Side-chain replacements in a minibinder against a bacterial DUF4442 protein

A leucine sits almost at the N-terminus of this bacterial DUF4442 domain-containing protein, where it begins a helix rich in methionine and lysine. That helix was the site for an 88-residue minibinder. All structures and binding outcomes below were predicted by computation, and none was measured.

Target sequence: MGLKEIMATKMMRHFAKKNIPLLHFVEPSIVKLTDDEIEIKIPFKKKNKNHLGSMYFGVLTVGADASGGVLAMKLIKDSGRKISLIFKDLKAEFYKRAEGDTHFVCKDGKGIKDLIQKVIETKERQNMPLHIDAYVPSKQREPVAHFVLTLSLKLKE

Starting binder sequence: MKGYTFDEIVEKLKEAGKELGISEEEVALMVKLAVEGMKNIKTKKGKKLFKEKKKLLDKLDKIIKNKEPEAKKRFEEAAEALLDKVFA

This is the structural model for those sequences.
Amino acid sequence: MGLKEIMATKMMRHFAKKNIPLLHFVEPSIVKLTDDEIEIKIPFKKKNKNHLGSMYFGVLTVGADASGGVLAMKLIKDSGRKISLIFKDLKAEFYKRAEGDTHFVCKDGKGIKDLIQKVIETKERQNMPLHIDAYVPSKQREPVAHFVLTLSLKLKE
Amino acid sequence: MKGYTFDEIVEKLKEAGKELGISEEEVALMVKLAVEGMKNIKTKKGKKLFKEKKKLLDKLDKIIKNKEPEAKKRFEEAAEALLDKVFA
């Protein structure tokens, strides 16, 4: 993690404090952010846990949403164009209880860049799935959950 | 770095930067871009300042990449504290 990720984390938290209080509440950190990939960490704290002592699945959903959303918003900003972003749907599969700091990884940056270009060229709404894996690196290598969020982009005039 | 003033944080940032070979001028620019970038965040000037800040942080990340881990950590903690004051 470098100075750029520290800055990105504070910018994300500032935005969330004003606009998405639930995202601010869970205390997310950007561990890695490139044009191709993002990794967000959400801490294993009491406020983020369910009644059984694992990460609350709603918090895991916030982490997945933030990972896809921040990467897409970064790439939209880089394009210089005004593009609206929504997620049309969400699918989740939970493999194991998340019993530690949880890391959310999205590697769809190239696909998102291609989608942005297609939106600009066609001027039509464009959709693609984003894949986010959730990991607890302190416990195991395998993901504890997988999320698919359908990214939907449209030019704003 | 709770309880430290903005000026005390800037001094800590300069001290930690010196350990890493970062000049006081580079730290001063970092501080200036953080403060002015926030003040102008929604304007054309703010977009330009954000680009300049990104270039500076890329340069500083390269400078500190292979430096002693504890010295790097001290600089990063001071930088984080600076941003906490700026976004306060």
């Amino acid at each position: 993690m470098g100075l750029k990720e520290i800055m990105a984390t504070k910018m994300m938290r500032h935005f969330a404090k004003k606009n998405i209080p639930l995202l601010h509440f869970v205390e997310p950190s950007i561990v890695k952010l490139t044009d191709d990939e993002i990794e967000i960490k959400i801490p294993f704290k009491k406020k983020n846990k369910n009644h059984l002592g694992s990460m609350y699945f709603g918090v895991l959903t916030v982490g997945a949403d933030a990972s896809g959303g921040v990467l897409a918003m970064k790439l939209i900003k880089d394009s210089g164009r005004k593009i609206s972003l929504i997620f049309k749907d969400l699918k989740a599969e939970f493999y194991k209880r998340a019993e530690g700091d949880t890391h959310f990884v999205c590697k769809d940056g190239k696909g998102i860049k291609d989608l942005i270009q297609k939106v600009i060229e066609t001027k039509e709404r464009q959709n693609m799935p984003l894949h986010i894996d959730a990991y607890v690196p302190s416990k195991q290598r395998e993901p504890v959950a997988h999320f698919v969020l359908t990214l939907s982009l449209k030019l704003k005039e | 770095m709770k309880g430290y003033t903005f000026d005390e944080i800037v001094e800590k940032l300069k001290e930690a930067g010196k350990e890493l070979g970062i000049s006081e001028e580079e730290v001063a620019l970092m501080v200036k871009l953080a403060v002015e970038g926030m003040k102008n965040i929604k304007t054309k000037k703010g977009k330009k300042l954000f680009k300049e800040k990104k270039k500076l942080l890329d340069k500083l990340d390269k400078i500190i990449k292979n430096k002693e881990p504890e010295a790097k950590k001290r600089f990063e903690e001071a930088a984080e504290a600076l941003l906490d004051k700026v976004f306060a």

In the starting model, binder helix 3 lay against target L3, K4 and M7, while helix 4 ran along target L3, I6, M7, K10, M11 and H14. Each variant was built on the best design up to that point, called the baseline, and compared with it.

1. D84L sharply reduced predicted binding. Binder D84, on helix 4, had formed a salt bridge with target K10, and with leucine there the complex could not be modelled with confidence. Leucine cannot pair with a lysine's positive charge, so the missing salt bridge was a likely cause. The starting design remained the baseline.

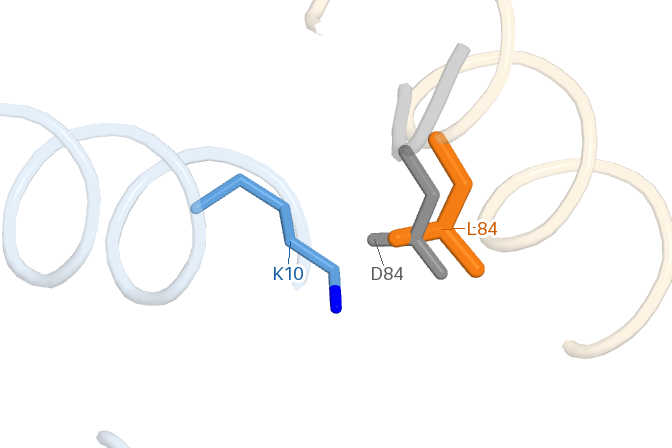
Binder D84L near target K10, with the old side chain in gray, the new one in orange and target residues in blue. Dashes in these pictures mark polar contacts in a single prediction; the description keeps to bonds found in a majority of the models.

2. With E76P, predicted binding was greatly reduced. Binder E76 had rested against target I6, but the variant gave no reliable bound arrangement. Proline lacks the backbone NH that a helix uses for hydrogen bonding, so it may have distorted helix 4. It was discarded.

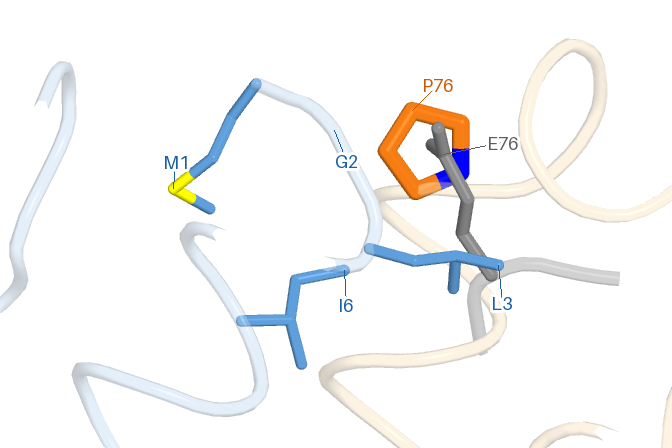
Binder E76P beside target M1, G2, L3 and I6.

3. E26D+K72A left predicted binding essentially unchanged. Neither binder position, on helices 2 and 4 respectively, touched the target consistently before or after, which probably explains the tolerance. The baseline stayed as it was.

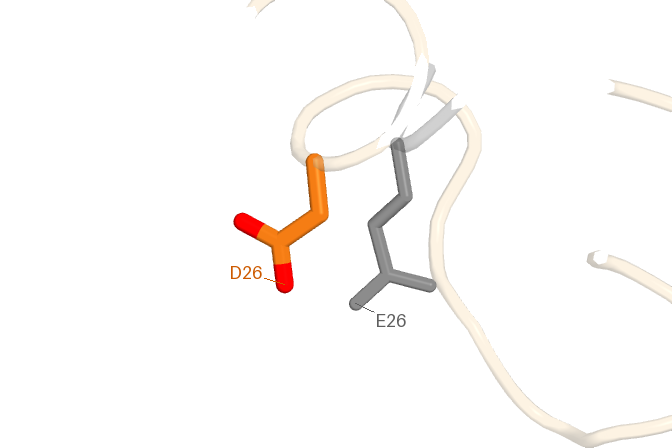
Binder E26D, with no target residue near enough to be drawn.

4. K53F improved predicted binding. This helix 3 position touched target M7 both as lysine and as phenylalanine, but an aromatic ring is plausibly the better partner for methionine's nonpolar, sulfur-containing side chain. Binder K54 also came against M7 and was no longer near the like charge of target K74, while binder F50 lost contact with target K77. This variant became the baseline.

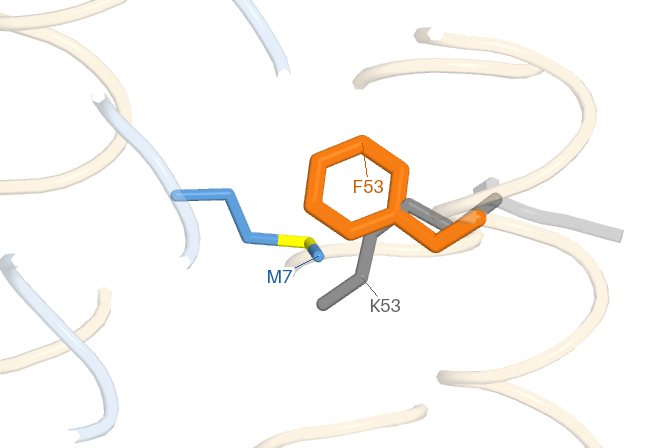
Binder K53F next to target M7.

5. Predicted binding was heavily reduced by D84W. Tryptophan lay against target K10 where aspartate had made a salt bridge, and binder E80 stopped packing against that lysine. A new contact between binder I41 and target M11 apparently did not compensate for the lost charge pair, and D84 was retained.

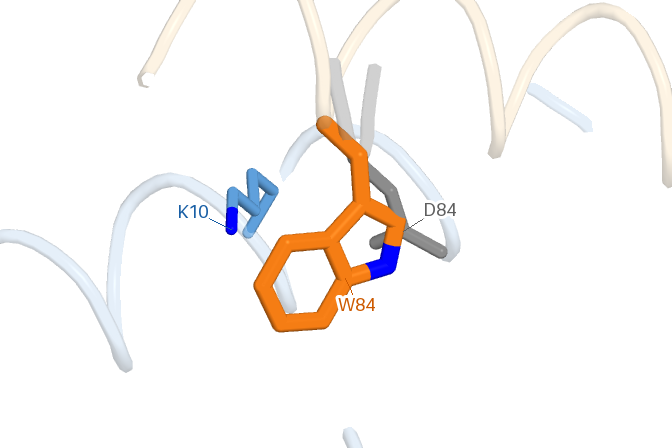
Binder D84W with target K10.

6. For E76D+F87S, predicted binding was much reduced. Aspartate at binder position 76 still reached target I6. F87, at the end of helix 4, had covered target K10, M11 and H14, whereas serine made no lasting contact. Losing the ring was the likelier cause, although the two replacements were not separated. Neither was kept.

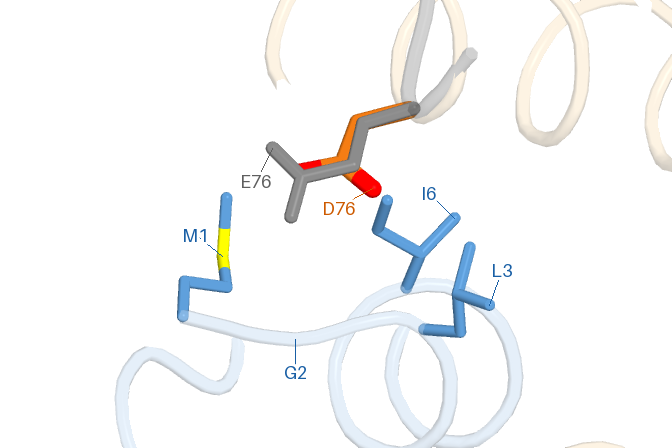
Binder E76D near target M1, G2, L3 and I6.

7. A79S made no appreciable difference to predicted binding. Alanine and serine at this helix 4 position both only grazed target L3, so the added hydroxyl seemed to have little to gain or disturb. Alanine stayed in the baseline.

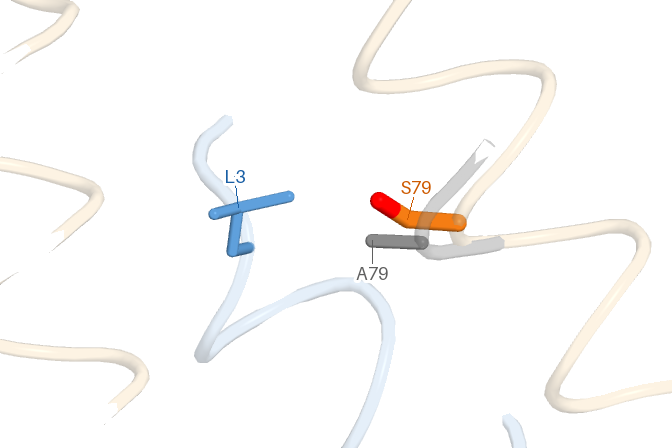
Binder A79S beside target L3.

8. L57I+D84R greatly reduced predicted binding. On helix 3, isoleucine kept the leucine's contacts with target L3 and K4 but not M7. Arginine put a positive charge beside target K10 in place of the salt bridge. Binder D58 also lost its salt bridge to target K4, and binder L60 left target L3. Given the earlier results at position 84, the charge reversal was the main suspect, though it was not isolated. The pair was dropped.

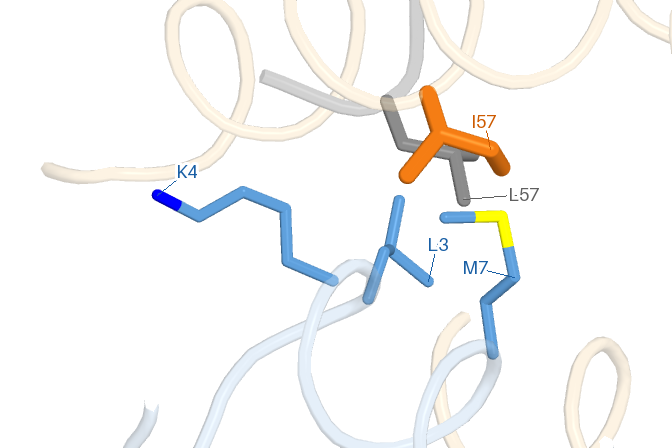
Binder L57I among target L3, K4 and M7.

9. Under E80Q+D84W, predicted binding was reduced. Both salt bridges to target K10 disappeared: binder Q80 touched only target I6, while W84 spread over target T9, K10 and R13. The setback was smaller than with D84W alone, perhaps because the tryptophan found more surface here, so the result did not establish a separate cost for E80Q. Both acids were retained.

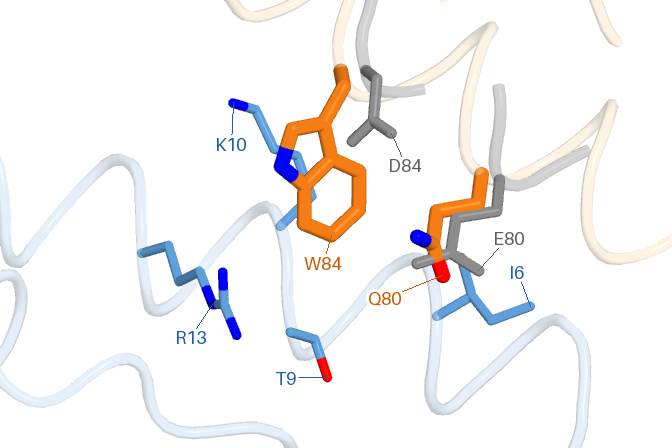
Binder E80Q+D84W with target I6, T9, K10 and R13.

10. D84Y reduced predicted binding by a wide margin. Tyrosine scarcely reached target K10, and binder E80 lost both its packing and its salt bridge with that lysine. This suggested that D84 also helped to hold K10 within reach of E80. The baseline was not altered.

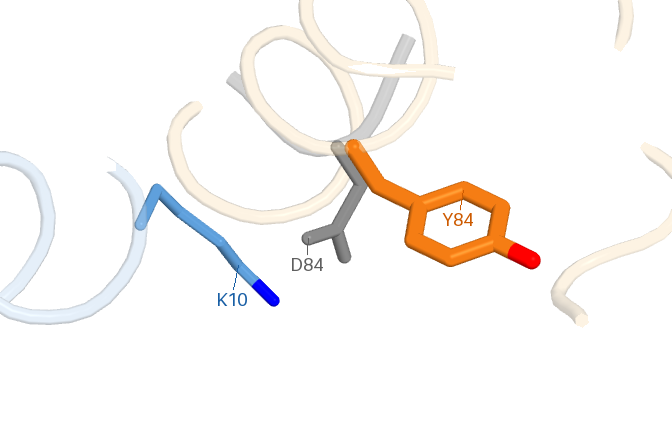
Binder D84Y near target K10.

11. Predicted binding was strongly reduced with D61W. Binder D61, on helix 3, had touched target G2 and L3 and hydrogen bonded to the backbone of L3 and K4. A carboxylate suits the first turn of a helix, where backbone NH groups lack partners. Tryptophan touched only G2, and binder L60 lost target L3. Losing this helix cap probably outweighed any relief from removing a negative charge near target E5. D61 stayed.

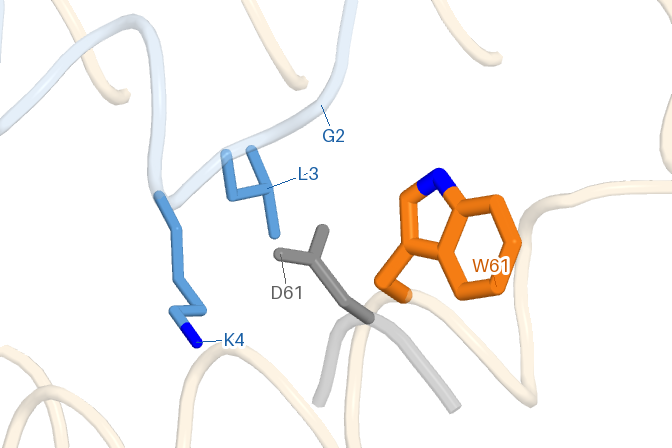
Binder D61W beside target G2, L3 and K4.

12. I41K+D61E left predicted binding about unchanged. Glutamate kept the hydrogen bond to the target L3 backbone, though not the aspartate's other contacts. In a binder loop, K41 hydrogen bonded to target H14 where isoleucine had packed, but sat near the like charge of target K18. Binder D84 gained packing on target K10 and F87 a backbone hydrogen bond to H14, while binder F50 and L60 lost target M11 and L3 respectively. Gains and losses may have cancelled, and neither replacement was carried forward.

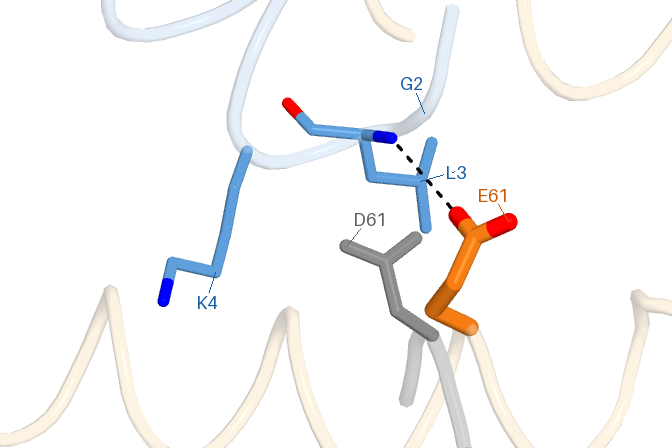
Binder D61E next to target G2, L3 and K4.

13. With K54F+E76L, predicted binding was improved. On helix 3, phenylalanine extended the lysine's contact with target M7 to A8 and M11. On helix 4, leucine added target G2 and L3 to the glutamate's contact with I6. Binder F87 also reached M7, while binder I64 left L3. Each replacement exchanged a charge for a hydrophobic group over nonpolar surface, so either or both could have been responsible. The pair entered the baseline.

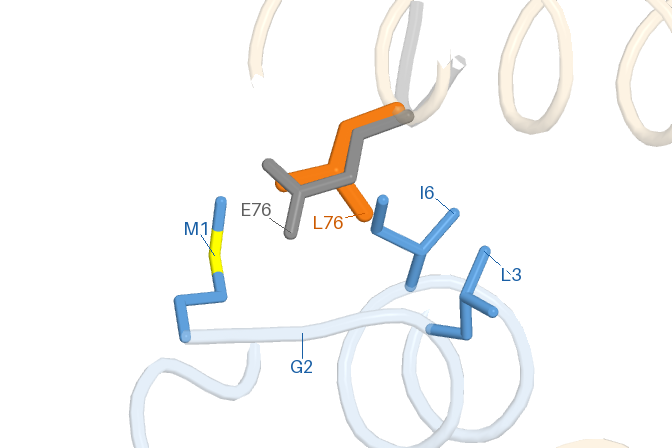
Binder E76L with target M1, G2, L3 and I6.

14. L57V improved predicted binding. Valine kept the contacts with target L3 and K4 and gave up M7, and binder M30 on helix 2 now reached L3. Binder D58 stopped packing on K4 but kept its salt bridge, and binder L83 left target K10. A smaller residue may have fitted better beside F53 and F54, though the contacts did not clearly explain the gain. This became the baseline.

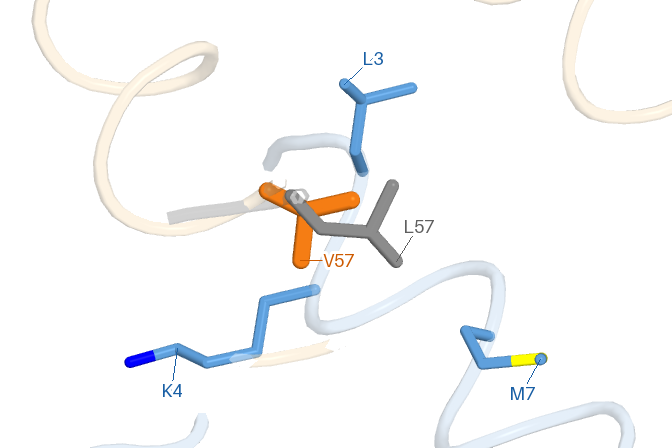
Binder L57V among target L3, K4 and M7.

15. D58N+D61S severely reduced predicted binding. Binder N58 lost the salt bridge to target K4, and S61 only brushed target L3 and K4, without the backbone hydrogen bonds. Packing also shifted elsewhere, with binder M30, I41 and F50 leaving target L3, H14 and M7 respectively. Removing both acids probably loosened the hold on the start of the target helix, but their shares could not be separated. Both aspartates stayed.

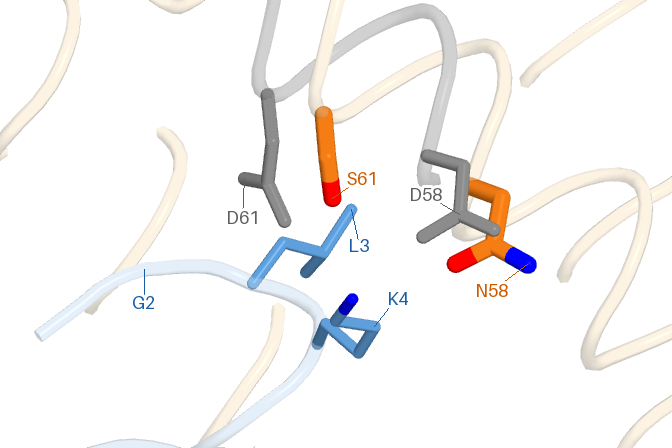
Binder D58N+D61S near target G2, L3 and K4.

16. Predicted binding was reduced for D58E+D84S. Despite keeping the charge, binder E58 hardly met target K4, suggesting that side-chain length mattered. S84 made a hydrogen bond to target K10 in place of the salt bridge, and binder M30 and F87 lost target L3 and M7 respectively. Either weakened lysine pairing could have contributed, and the variant was set aside.

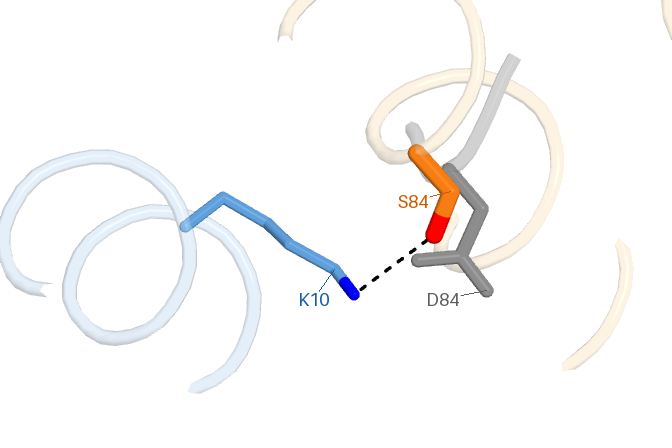
Binder D84S beside target K10.

17. L76A+L83Y left predicted binding far reduced. Alanine only skimmed target L3 and I6, giving up the leucine's packing there and on G2. Further along helix 4, Y83 kept the contacts with target I6 and M7 and added K10, but binder M30 and I41 lost target L3 and H14. A gap at 76, crowding at 83, or both might have been responsible. Both leucines were retained.

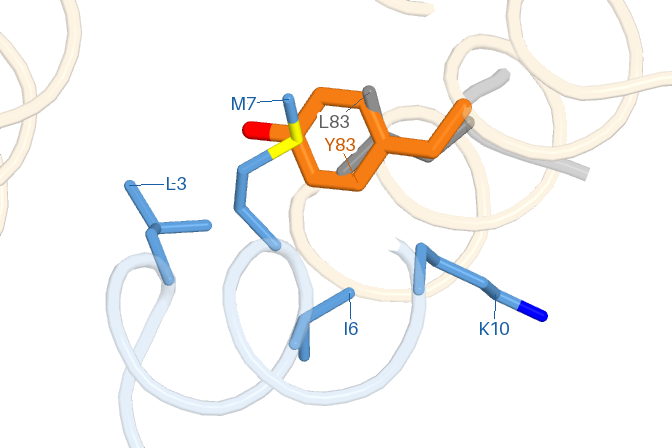
Binder L83Y with target L3, I6, M7 and K10.

18. F54W+L83V greatly reduced predicted binding. Tryptophan added target A8 to the phenylalanine's contacts with K4, M7 and M11, while valine kept target M7 but exchanged I6 for K10. Binder M30, I41 and F50 lost target L3, H14 and M7 respectively. The larger ring may have displaced neighboring packing, or the shorter valine may have left I6 poorly covered. Neither was adopted.

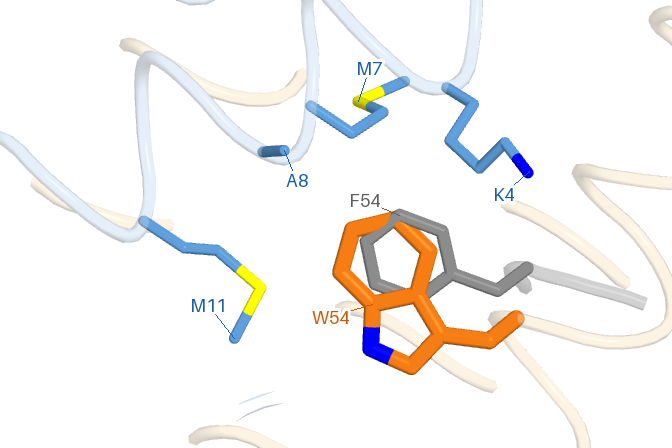
Binder F54W against target K4, M7, A8 and M11.

The best design overall was variant 14, carrying K53F+K54F+L57V+E76L. Its interface was modelled with confidence, and its predicted binding was greatly improved over the start.

Final binder sequence: MKGYTFDEIVEKLKEAGKELGISEEEVALMVKLAVEGMKNIKTKKGKKLFKEFFKLVDKLDKIIKNKEPEAKKRFLEAAEALLDKVFA

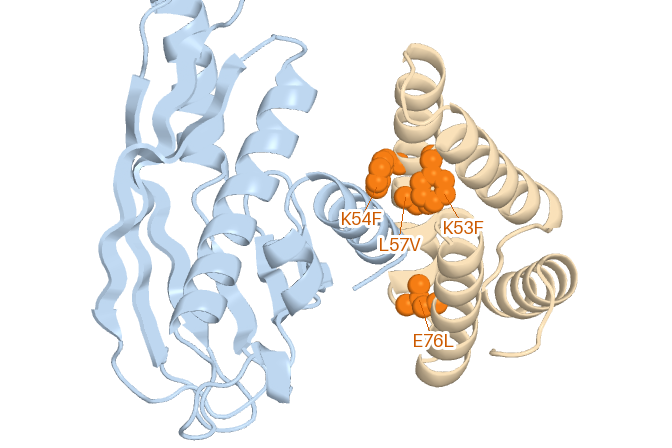
The whole final complex, with the target in pale blue, the binder in pale orange and the side chains that differ from the start as orange spheres.

For this target, the predictions favored hydrophobic cover over the nonpolar face formed by L3, I6, M7 and M11. The final binder placed phenylalanines at 50, 53, 54 and 87 around the methionines, with F87 also reaching target H14. Leucines at binder positions 76 and 83 covered target I6, and valine was preferred to leucine at 57, beside target L3. Support was most direct for F53 and V57, since F54 and L76 arrived together.

The predictions also favored acids around that face: binder D58 for target K4, D61 to cap the backbone at target L3 and K4, and E80 with D84 for target K10. Aspartate at 84 had the strongest case, because every variant that replaced it had reduced predicted binding, while glutamate at 61 was tolerated in one paired variant. The changes to avoid were bulky, hydrophobic or positive residues at 84, tryptophan at 61 and proline at 76. Paired variants further cautioned against altering D58, shrinking L76 or F87, enlarging F54, or resizing L83.